# Editing a nanobody against the LexA repressor

The target is the bacterial LexA repressor: MKTKEKILTVIQDFVDDYGYPPSIREIAKKVGLKSTKGIKVHLDNLAKQGLIHKVSGQARSIRIKPKSLPIVGRVAAGLPELAFEEIEGYFNPSQWRGCFLLKVNGDSMIGAHIYAGDLVVVKPGTEVFNNDIVVAHAEGETTVKRLKKLGNAFVLKPENTAYPVVRGKFDIIGKVIGVIRKI

The starting nanobody, numbered sequentially along its chain: AVQLQASGGGFVQPGGSLRLSCAASGFTFSTYAMGWFRQAPGKEREFVSAISQYLYNTYYADSVKGRFTISRDNSKNTVYLQMNSLRAEDTATYYCAAGGWWRWLEGGNAQYWGQGTQVTVSS

The predicted pose of the binder on its target:
Amino acid sequence: MKTKEKILTVIQDFVDDYGYPPSIREIAKKVGLKSTKGIKVHLDNLAKQGLIHKVSGQARSIRIKPKSLPIVGRVAAGLPELAFEEIEGYFNPSQWRGCFLLKVNGDSMIGAHIYAGDLVVVKPGTEVFNNDIVVAHAEGETTVKRLKKLGNAFVLKPENTAYPVVRGKFDIIGKVIGVIRKI
Amino acid sequence: AVQLQASGGGFVQPGGSLRLSCAASGFTFSTYAMGWFRQAPGKEREFVSAISQYLYNTYYADSVKGRFTISRDNSKNTVYLQMNSLRAEDTATYYCAAGGWWRWLEGGNAQYWGQGTQVTVSS
């Protein structure tokens, strides 16, 4: 792989993983170069080719059109593409590695704004505390509920008064850390 | 690096007892369900037991219920299997495993596997 292509790959992967661009020093470390001078030459060449955009005078001055979705606070009128200066960050679903999606089928969590048809992002293997929303398995069924400490025991509380608190034996599968809803 | 180091195996006569230990490192032990599996020569690896991470629920294969007891000590990052009333059919290499949910472990879908320790039950 040519050094220029390796540098572009490093920048792309870093932005995809962290949501911000690497410093020139971080690039040098990743490509195995001791000096940043050669990297700057390659970055200027990449910028000339339109593969990156440089913002002068700052650390982490590189901008790249990422594989991920840009996050913006506003949209300027009349622009077919977002300007780099309006991008506040990026979202890439790969940051949820080790998670899975569970489709919500009922309305027991509407008080927490989780509705039928939503996809909840479930992270197993993470700490779970009182008041977290969890995915659990109880009495042969998978359910989304709020974990509540009641005395010395835990229960599964629906966020809908039409449903009973689940007090029996259950297993927690993971923590709900996000909701995706298609409109 | 993730490691699961099983120990405590050996030779034992029928009716005897052994206690297996599995020391974990390289991941946050307290957030994983832990399990034990075994594999006899020429047979498929089979589920033995699991213990959940959040509520410490325990699960056992029918063949070991009432004889084996799984436990965990999160302060030592260690899962244990107390094996009592051992029989010749318990002879196998015993493996510890870690996963996000005990049913995934039961299905053989562990995220991490240990190297194993040999248990031989022979008269």
């Amino acid at each position: 792989m040519k050094t220029k292509e390796k540098i572009l790959t490093v920048i792309q992967d870093f932005v995809d993983d962290y949501g911000y661009p690497p410093s020139i020093r971080e690039i040098a470390k990743k490509v195995g170069l001791k000096s940043t001078k050669g990297i700057k030459v390659h970055l200027d060449n990449l910028a000339k080719q339109g593969l990156i955009h440089k913002v002068s005078g700052q650390a982490r001055s590189i901008r790249i059109k990422p594989k991920s979705l840009p996050i913006v606070g506003r949209v300027a009128a009349g622009l077919p593409e977002l300007a780099f200066e309006e991008i506040e960050g990026y979202f890439n679903p790969s940051q949820w590695r080790g998670c899975f999606l569970l489709k919500v089928n009922g309305d027991s969590m509407i008080g927490a704004h989780i509705y039928a048809g939503d996809l909840v992002v479930v992270k197993p293997g993470t700490e779970v505390f009182n008041n977290d929303i969890v995915v659990a398995h109880a009495e042969g069924e998978t359910t989304v509920k709020r974990l509540k400490k009641l005395g010395n025991a835990f229960v599964l509380k629906p966020e809908n008064t039409a449903y009973p608190v689940v007090r029996g034996k259950f297993d927690i599968i993971g923590k709900v850390i996000g909701v995706i809803r298609k409109i | 690096a993730v490691q699961l180091q099983a120990s405590g195996g050996g030779f034992v006569q029928p009716g005897g007892s052994l206690r297996l230990s599995c020391a974990a490192s390289g991941f946050t032990f307290s957030t994983y369900a832990m399990g034990w599996f075994r594999q006899a020569p020429g047979k498929e690896r089979e589920f033995v037991s699991a213990i959940s991470q959040y509520l410490y629920n325990t699960y056992y294969a029918d063949s070991v219920k009432g004889r084996f007891t799984i436990s965990r000590d999160n302060s030592k990052n260690t899962v244990y299997l107390q094996m009592n009333s051992l029989r010749a059919e318990d002879t196998a290499t015993y493996y510890c495993a870690a996963g996000g949910w005990w049913r995934w472990l039961e299905g053989g879908n562990a995220q991490y596997w240990g190297q194993g320790t040999q248990v031989t039950v022979s008269s």

None of these binders has been made or assayed, so every structure and outcome is a computed prediction.

## Step 1: N57Q

The starting design is our first parent. Its CDR2 residue N57 touches target K169 and hydrogen-bonds to D171 and the F170 backbone. If the binder undergoes N57Q, its complex with the target is predicted to form far less readily.

The variant has no reliable modelled pose. Glutamine keeps the amide but holds it one carbon farther out, which probably spoils the hydrogen-bond geometry. N57 stays.

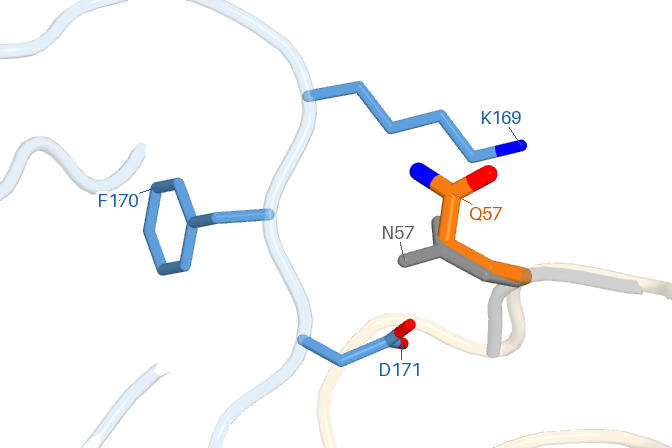
N57Q laid onto the parent's pose, with the old side chain gray, the new one orange and target K169, F170 and D171 blue. Each close-up shows one of several predicted models, with close polar atoms joined by dashes; the text counts only contacts that most of the models share.

## Step 2: Y54G

In CDR2, Y54 lies against target V128 and I172 and hydrogen-bonds to the T126 backbone. Carrying Y54G, the binder is expected to bind far worse than the parent.

Its placement on LexA becomes uncertain. Glycine offers neither a ring to cover those nonpolar residues nor a hydroxyl, and it may also loosen the loop. We keep Y54.

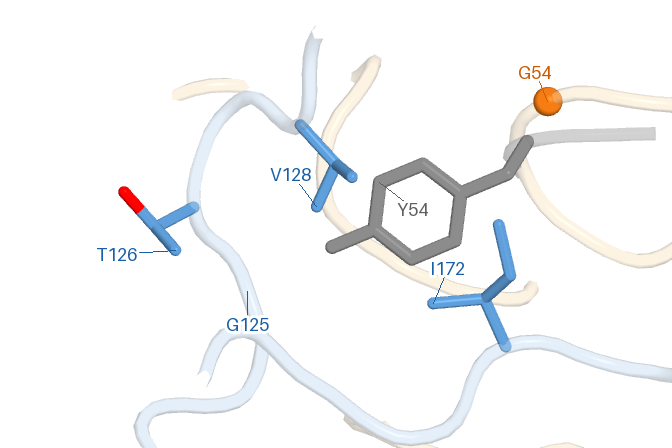
Y54G laid onto the parent's pose, beside target G125, T126, V128 and I172.

## Step 3: T31F and W101V

T31 in CDR1 rests on the target's G125–E127 loop and hydrogen-bonds to the G125 backbone, while W101 in CDR3 contacts target H137 and I173. I'd call T31F with W101V a predicted loser for binding, by a wide margin.

No dependable pose emerges. Valine may be too small to replace tryptophan, but this step alone cannot separate the edits. The pair is dropped.

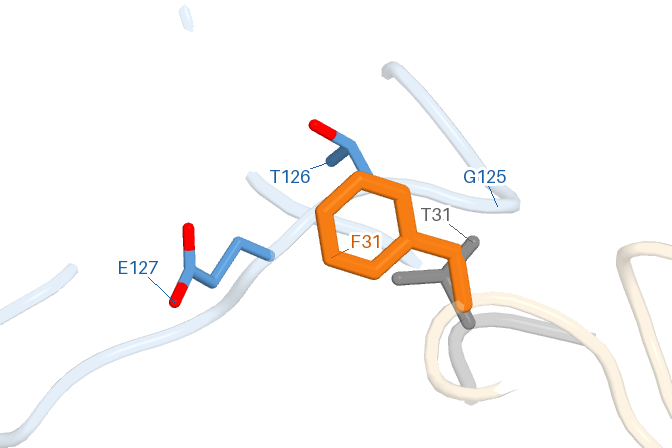
T31F beside target G125, T126 and E127.

## Step 4: T31Y and Y54V

Tyrosine now replaces binder T31 on the target's G125–E127 loop, and valine replaces binder Y54 beside target T126, V128 and I172. So, this variant versus the parent: they are predicted to bind about the same.

Y31 reaches target P124 and hydrogen-bonds to the G98 backbone. V54 touches target G125, V128 and I172 but lacks the bond to T126. Elsewhere, binder S52, L55 and W101 gain contacts with target D171, I172 and G140 respectively, while W101 leaves target I173 and binder W104 leaves target F100 and P124. Gains and losses appear to cancel, and the parent stands.

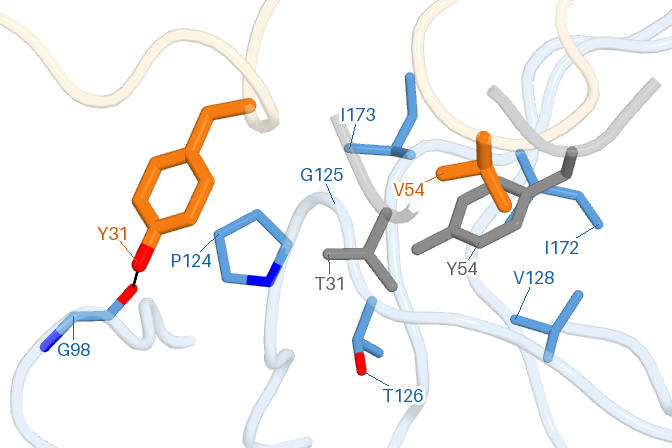
T31Y and Y54V among target G98, P124, G125, T126, V128, I172 and I173.

## Step 5: W102F

W102 in CDR3 leans on target D171 and hydrogen-bonds to it. Bottom line on W102F: poorer predicted binding.

The new contacts are uncertain. Phenylalanine is aromatic but lacks tryptophan's NH donor, so it is probably a poorer neighbor for a carboxylate. The edit is set aside.

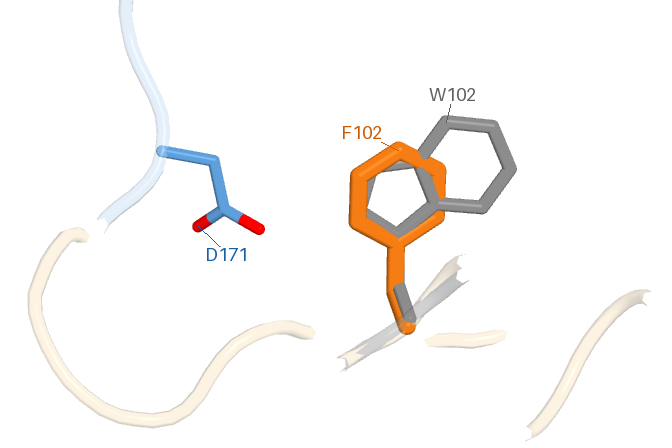
W102F beside target D171.

## Step 6: T31F

This edit changes only T31, which lies along target G125–E127 and bonds to the G125 backbone. With T31F, the complex is predicted to form more readily.

F31 gives up the hydrogen bond but still covers the same loop, and binder L55 gains a contact with target F154. The ring's broader surface plausibly outweighs the lost bond. This variant becomes the parent, and its result points to W101V as the liability in step 3.

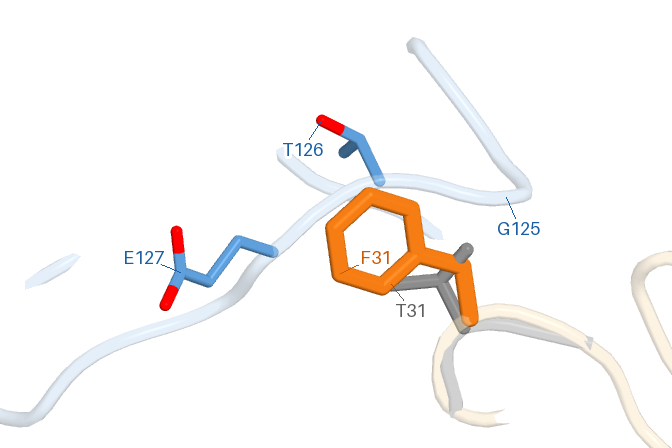
T31F with target loop residues G125, T126 and E127.

## Step 7: F31E

Glutamate replaces the F31 ring on target G125–E127. Carrying F31E, the binder is predicted to bind much worse than the parent.

No convincing pose results. Likely causes are the loss of ring packing and a negative charge placed near target E127. F31 stays.

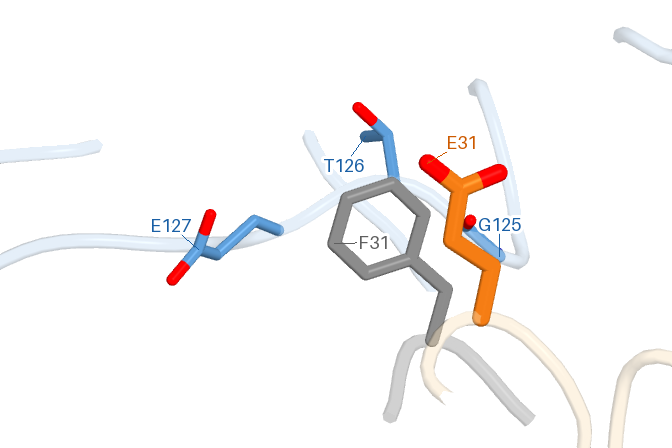
F31E beside target G125, T126 and E127.

## Step 8: N57Y and T58E

Binder N57 touches target K169 and bonds to D171 and the F170 backbone, whereas its neighbor T58 only grazes K169. On the prediction, I'd call N57Y with T58E a loser for binding.

Y57 rests on target K169 and F170 without the hydrogen bonds, E58 makes no lasting contact, and binder L55 loses target F154. The missing bonds are a likely cause, in line with step 1, although T58E may contribute. Neither edit is kept.

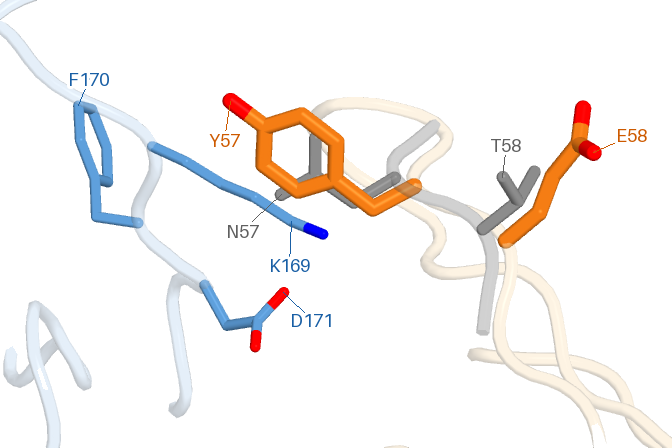
N57Y and T58E beside target K169, F170 and D171.

## Step 9: G100A and W102N

In the binder's CDR3, G100 just brushes target P124 and I173, and W102 hydrogen-bonds to target D171. So, the variant with G100A and W102N versus the parent: the variant is predicted to bind tighter.

A100 settles against target P124, N102 only skims target D171, and binder R103 gains a hydrogen bond to target H137. Alanine's methyl may fill a small gap and steady the loop, but neither edit is tested alone. Both pass into the new parent.

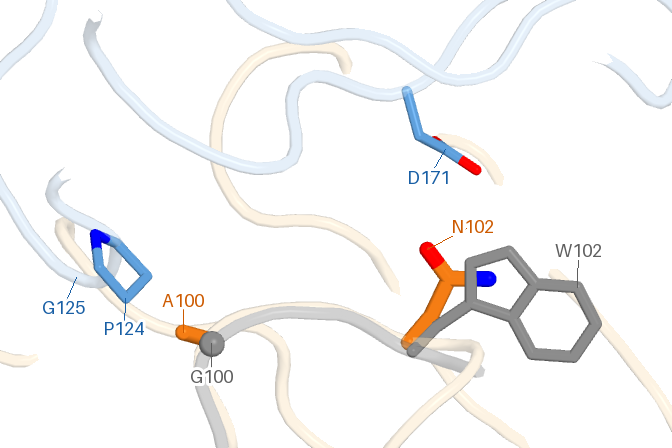
G100A and W102N with target P124, G125 and D171.

## Step 10: Y54R and W101H

Binder Y54 covers target V128 and I172 and bonds to the T126 backbone, while binder W101 meets target H137 and I173. Bottom line on Y54R with W101H: much poorer predicted binding.

The variant cannot be placed reliably. Both edits bring more polar side chains to largely nonpolar surfaces, so either could be responsible. The parent is unchanged.

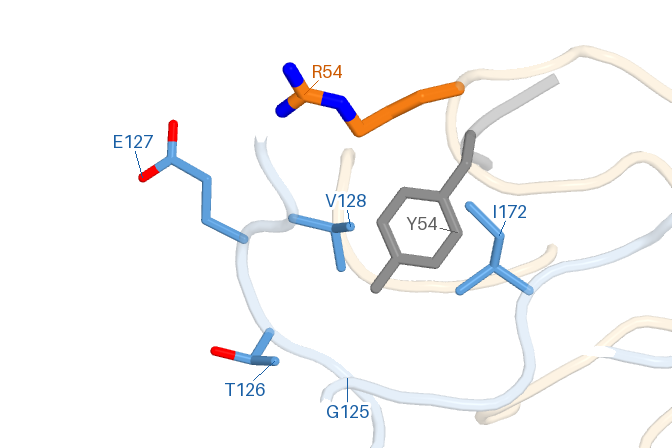
Y54R laid onto the parent's pose, near target G125, T126, E127, V128 and I172.

## Step 11: F31Y and N102D

Binder F31 sits on target G125–E127, and binder N102 lies at the edge of target D171. If the binder takes on F31Y and N102D, the complex is expected to form far less readily.

The pose is unresolved. Repulsion between D102 and target D171 is a reasonable suspect. Y31 is tolerated in the different setting of step 4, though its hydroxyl could still cost something here. We discard the pair.

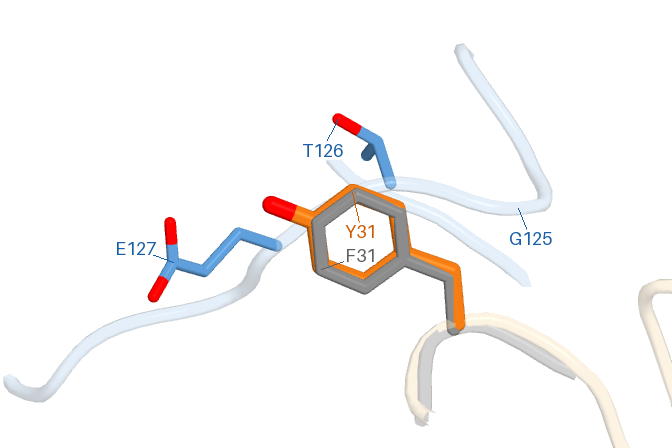
F31Y laid onto the parent's pose, beside target G125, T126 and E127.

## Step 12: A33Y and Y54F

A33 in CDR1 has no stable target contact, while binder Y54 touches target V128 and I172 and bonds to the T126 backbone. Carrying A33Y and Y54F, the binder is computed to bind far worse than the parent.

There is no trustworthy pose to inspect. Removing the Y54 hydroxyl may cost its hydrogen bond, and a bulky Y33 may crowd the binder's own loops. Neither edit goes forward.

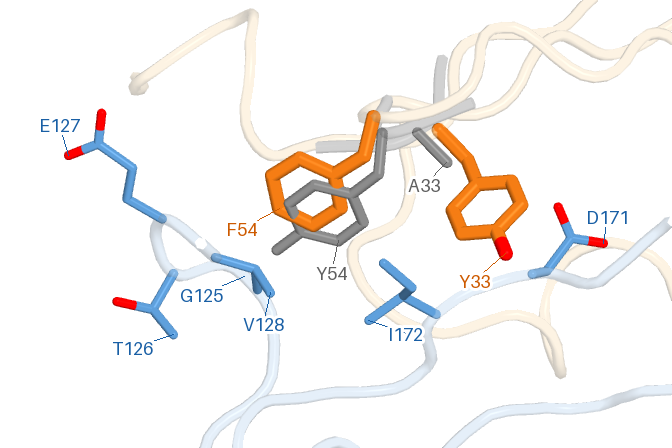
A33Y and Y54F with target G125, T126, E127, V128, D171 and I172.

## Step 13: Y32R and Y54V

Y32 in CDR1 makes only glancing contact with target G125, while binder Y54 engages target T126, V128 and I172. I'd call Y32R with Y54V a heavy loser in predicted binding.

No clear contacts are available to explain it. Y54V may depend on the rearrangement seen with Y31 in step 4, or R32 may disturb CDR1. The parent stands.

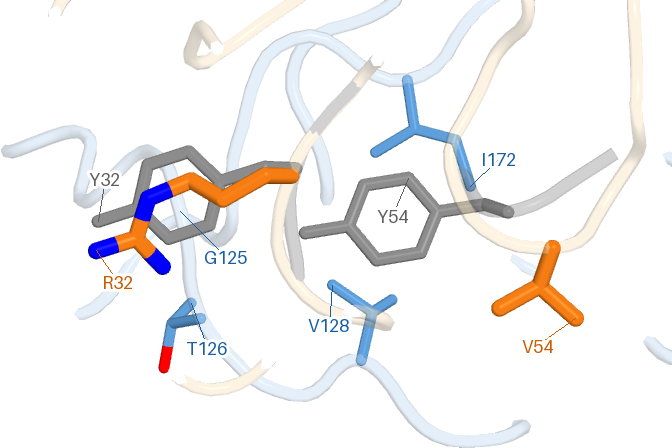
Y32R and Y54V laid onto the parent's pose, near target G125, T126, V128 and I172.

## Step 14: L55G and N102G

L55 in CDR2 nestles against target F154 and F170, while binder N102 hardly reaches target D171. So, the double glycine variant versus the parent: the variant is predicted to bind far more weakly.

Its position on the target is unclear. Losing leucine probably uncovers an aromatic patch, and the glycines may make both loops floppier. The pair is rejected.

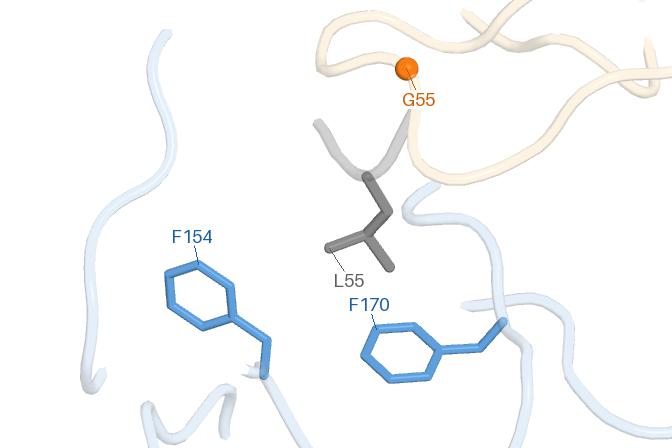
L55G laid onto the parent's pose, beside target F154 and F170.

## Step 15: W101Y and N102W

Binder W101 lies against target H137 and I173, and N102 has only its faint contact with target D171. Bottom line on W101Y with N102W: improved predicted binding.

Y101 keeps the I173 contact but gives up H137, and the restored W102 both presses on D171 and hydrogen-bonds to it. That recovered interaction may drive the gain, which would suggest G100A as the useful half of step 9, but the effects are not isolated. This variant becomes the parent.

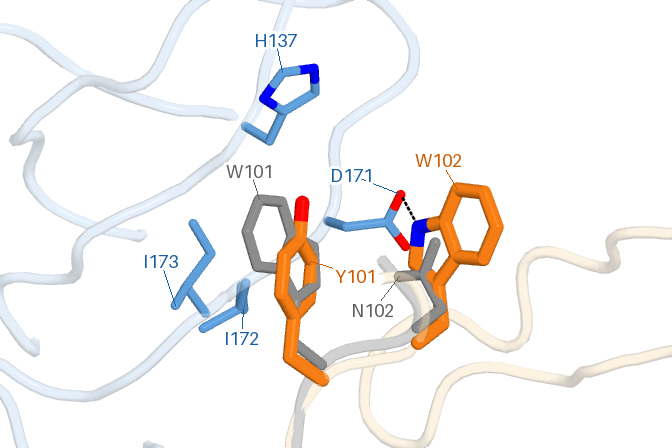
W101Y and N102W with target H137, D171, I172 and I173.

## Step 16: F31K

Lysine replaces the binder's F31 on target G125–E127. If the binder undergoes F31K, the complex is predicted to form much less readily.

No settled pose appears, even though lysine could in principle pair with target E127. Since both charges fare badly at position 31, packing probably matters more here than charge matching. F31 stays.

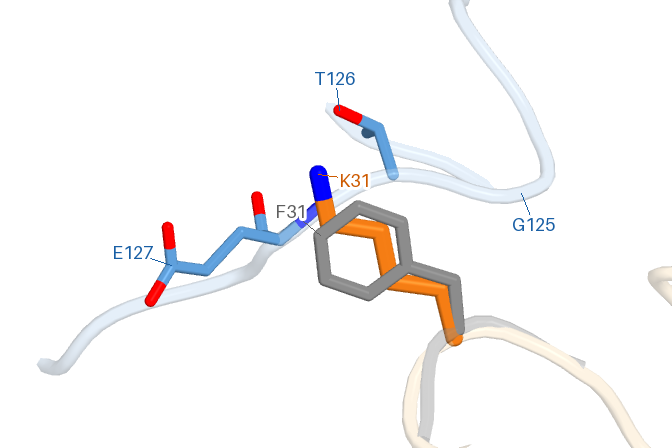
F31K laid onto the parent's pose, beside target G125, T126 and E127.

## Step 17: Y101V and R103S

In the parent's CDR3, Y101 contacts target I173 and R103 rests against target H137. Carrying Y101V and R103S, the binder is expected to bind far worse than the parent.

The new contacts cannot be assigned. Both shorter side chains may fall short of their partners, and V101 echoes step 3, although the share due to R103S is unknown. We keep the parent.

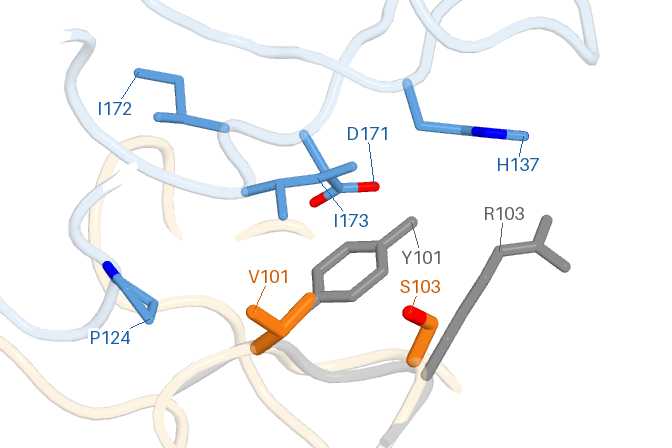
Y101V and R103S laid onto the parent's pose, near target P124, H137, D171, I172 and I173.

## The design with T31F, G100A and W101Y

The best design overall is the variant from step 15: AVQLQASGGGFVQPGGSLRLSCAASGFTFSFYAMGWFRQAPGKEREFVSAISQYLYNTYYADSVKGRFTISRDNSKNTVYLQMNSLRAEDTATYYCAAGAYWRWLEGGNAQYWGQGTQVTVSS

It differs from the start by T31F, G100A and W101Y, with position 102 back at tryptophan. It is predicted to bind far better than the start, and confidence in its modelled interface is moderate.

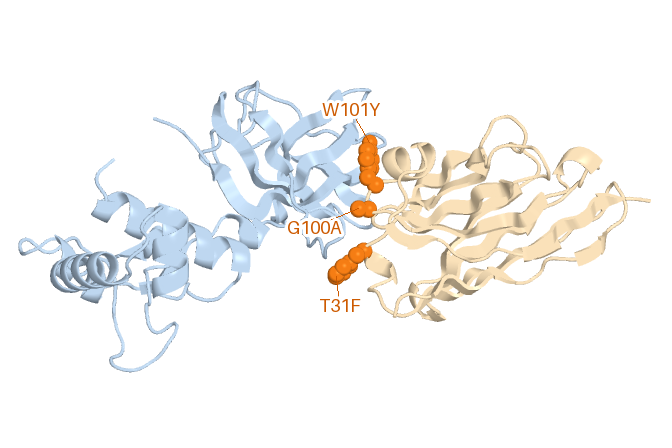
The whole final complex, with the target pale blue, the binder pale orange and the side chains that differ from the start as orange spheres.

## What LexA wants from a binder

The predictions favor well-placed hydrogen bonds around target D171, supplied by binder N57, Y59 and W102, with N57 also bonding to the target's F170 backbone. Even the conservative edits N57Q and W102F lower predicted binding.

Around that polar center, they favor aromatic and nonpolar packing. Binder F31 covers target G125–E127, Y54 covers target V128 and I172 while bonding to the T126 backbone, and L55 meets target F154 and F170. In CDR3, the best design sets a small A100 against target P124, an aromatic residue at 101 against target I173, and R103 against target H137. Binder W104 spans target F100, P124 and I173, though it, like Y59, is never edited.

The predictions disfavor a charge at binder position 31, glycine at 54, a longer side chain at 57 and valine at 101. Glycine at 55, an acid at 102 and a bulky residue at 33 also look risky, but that evidence comes only from paired edits.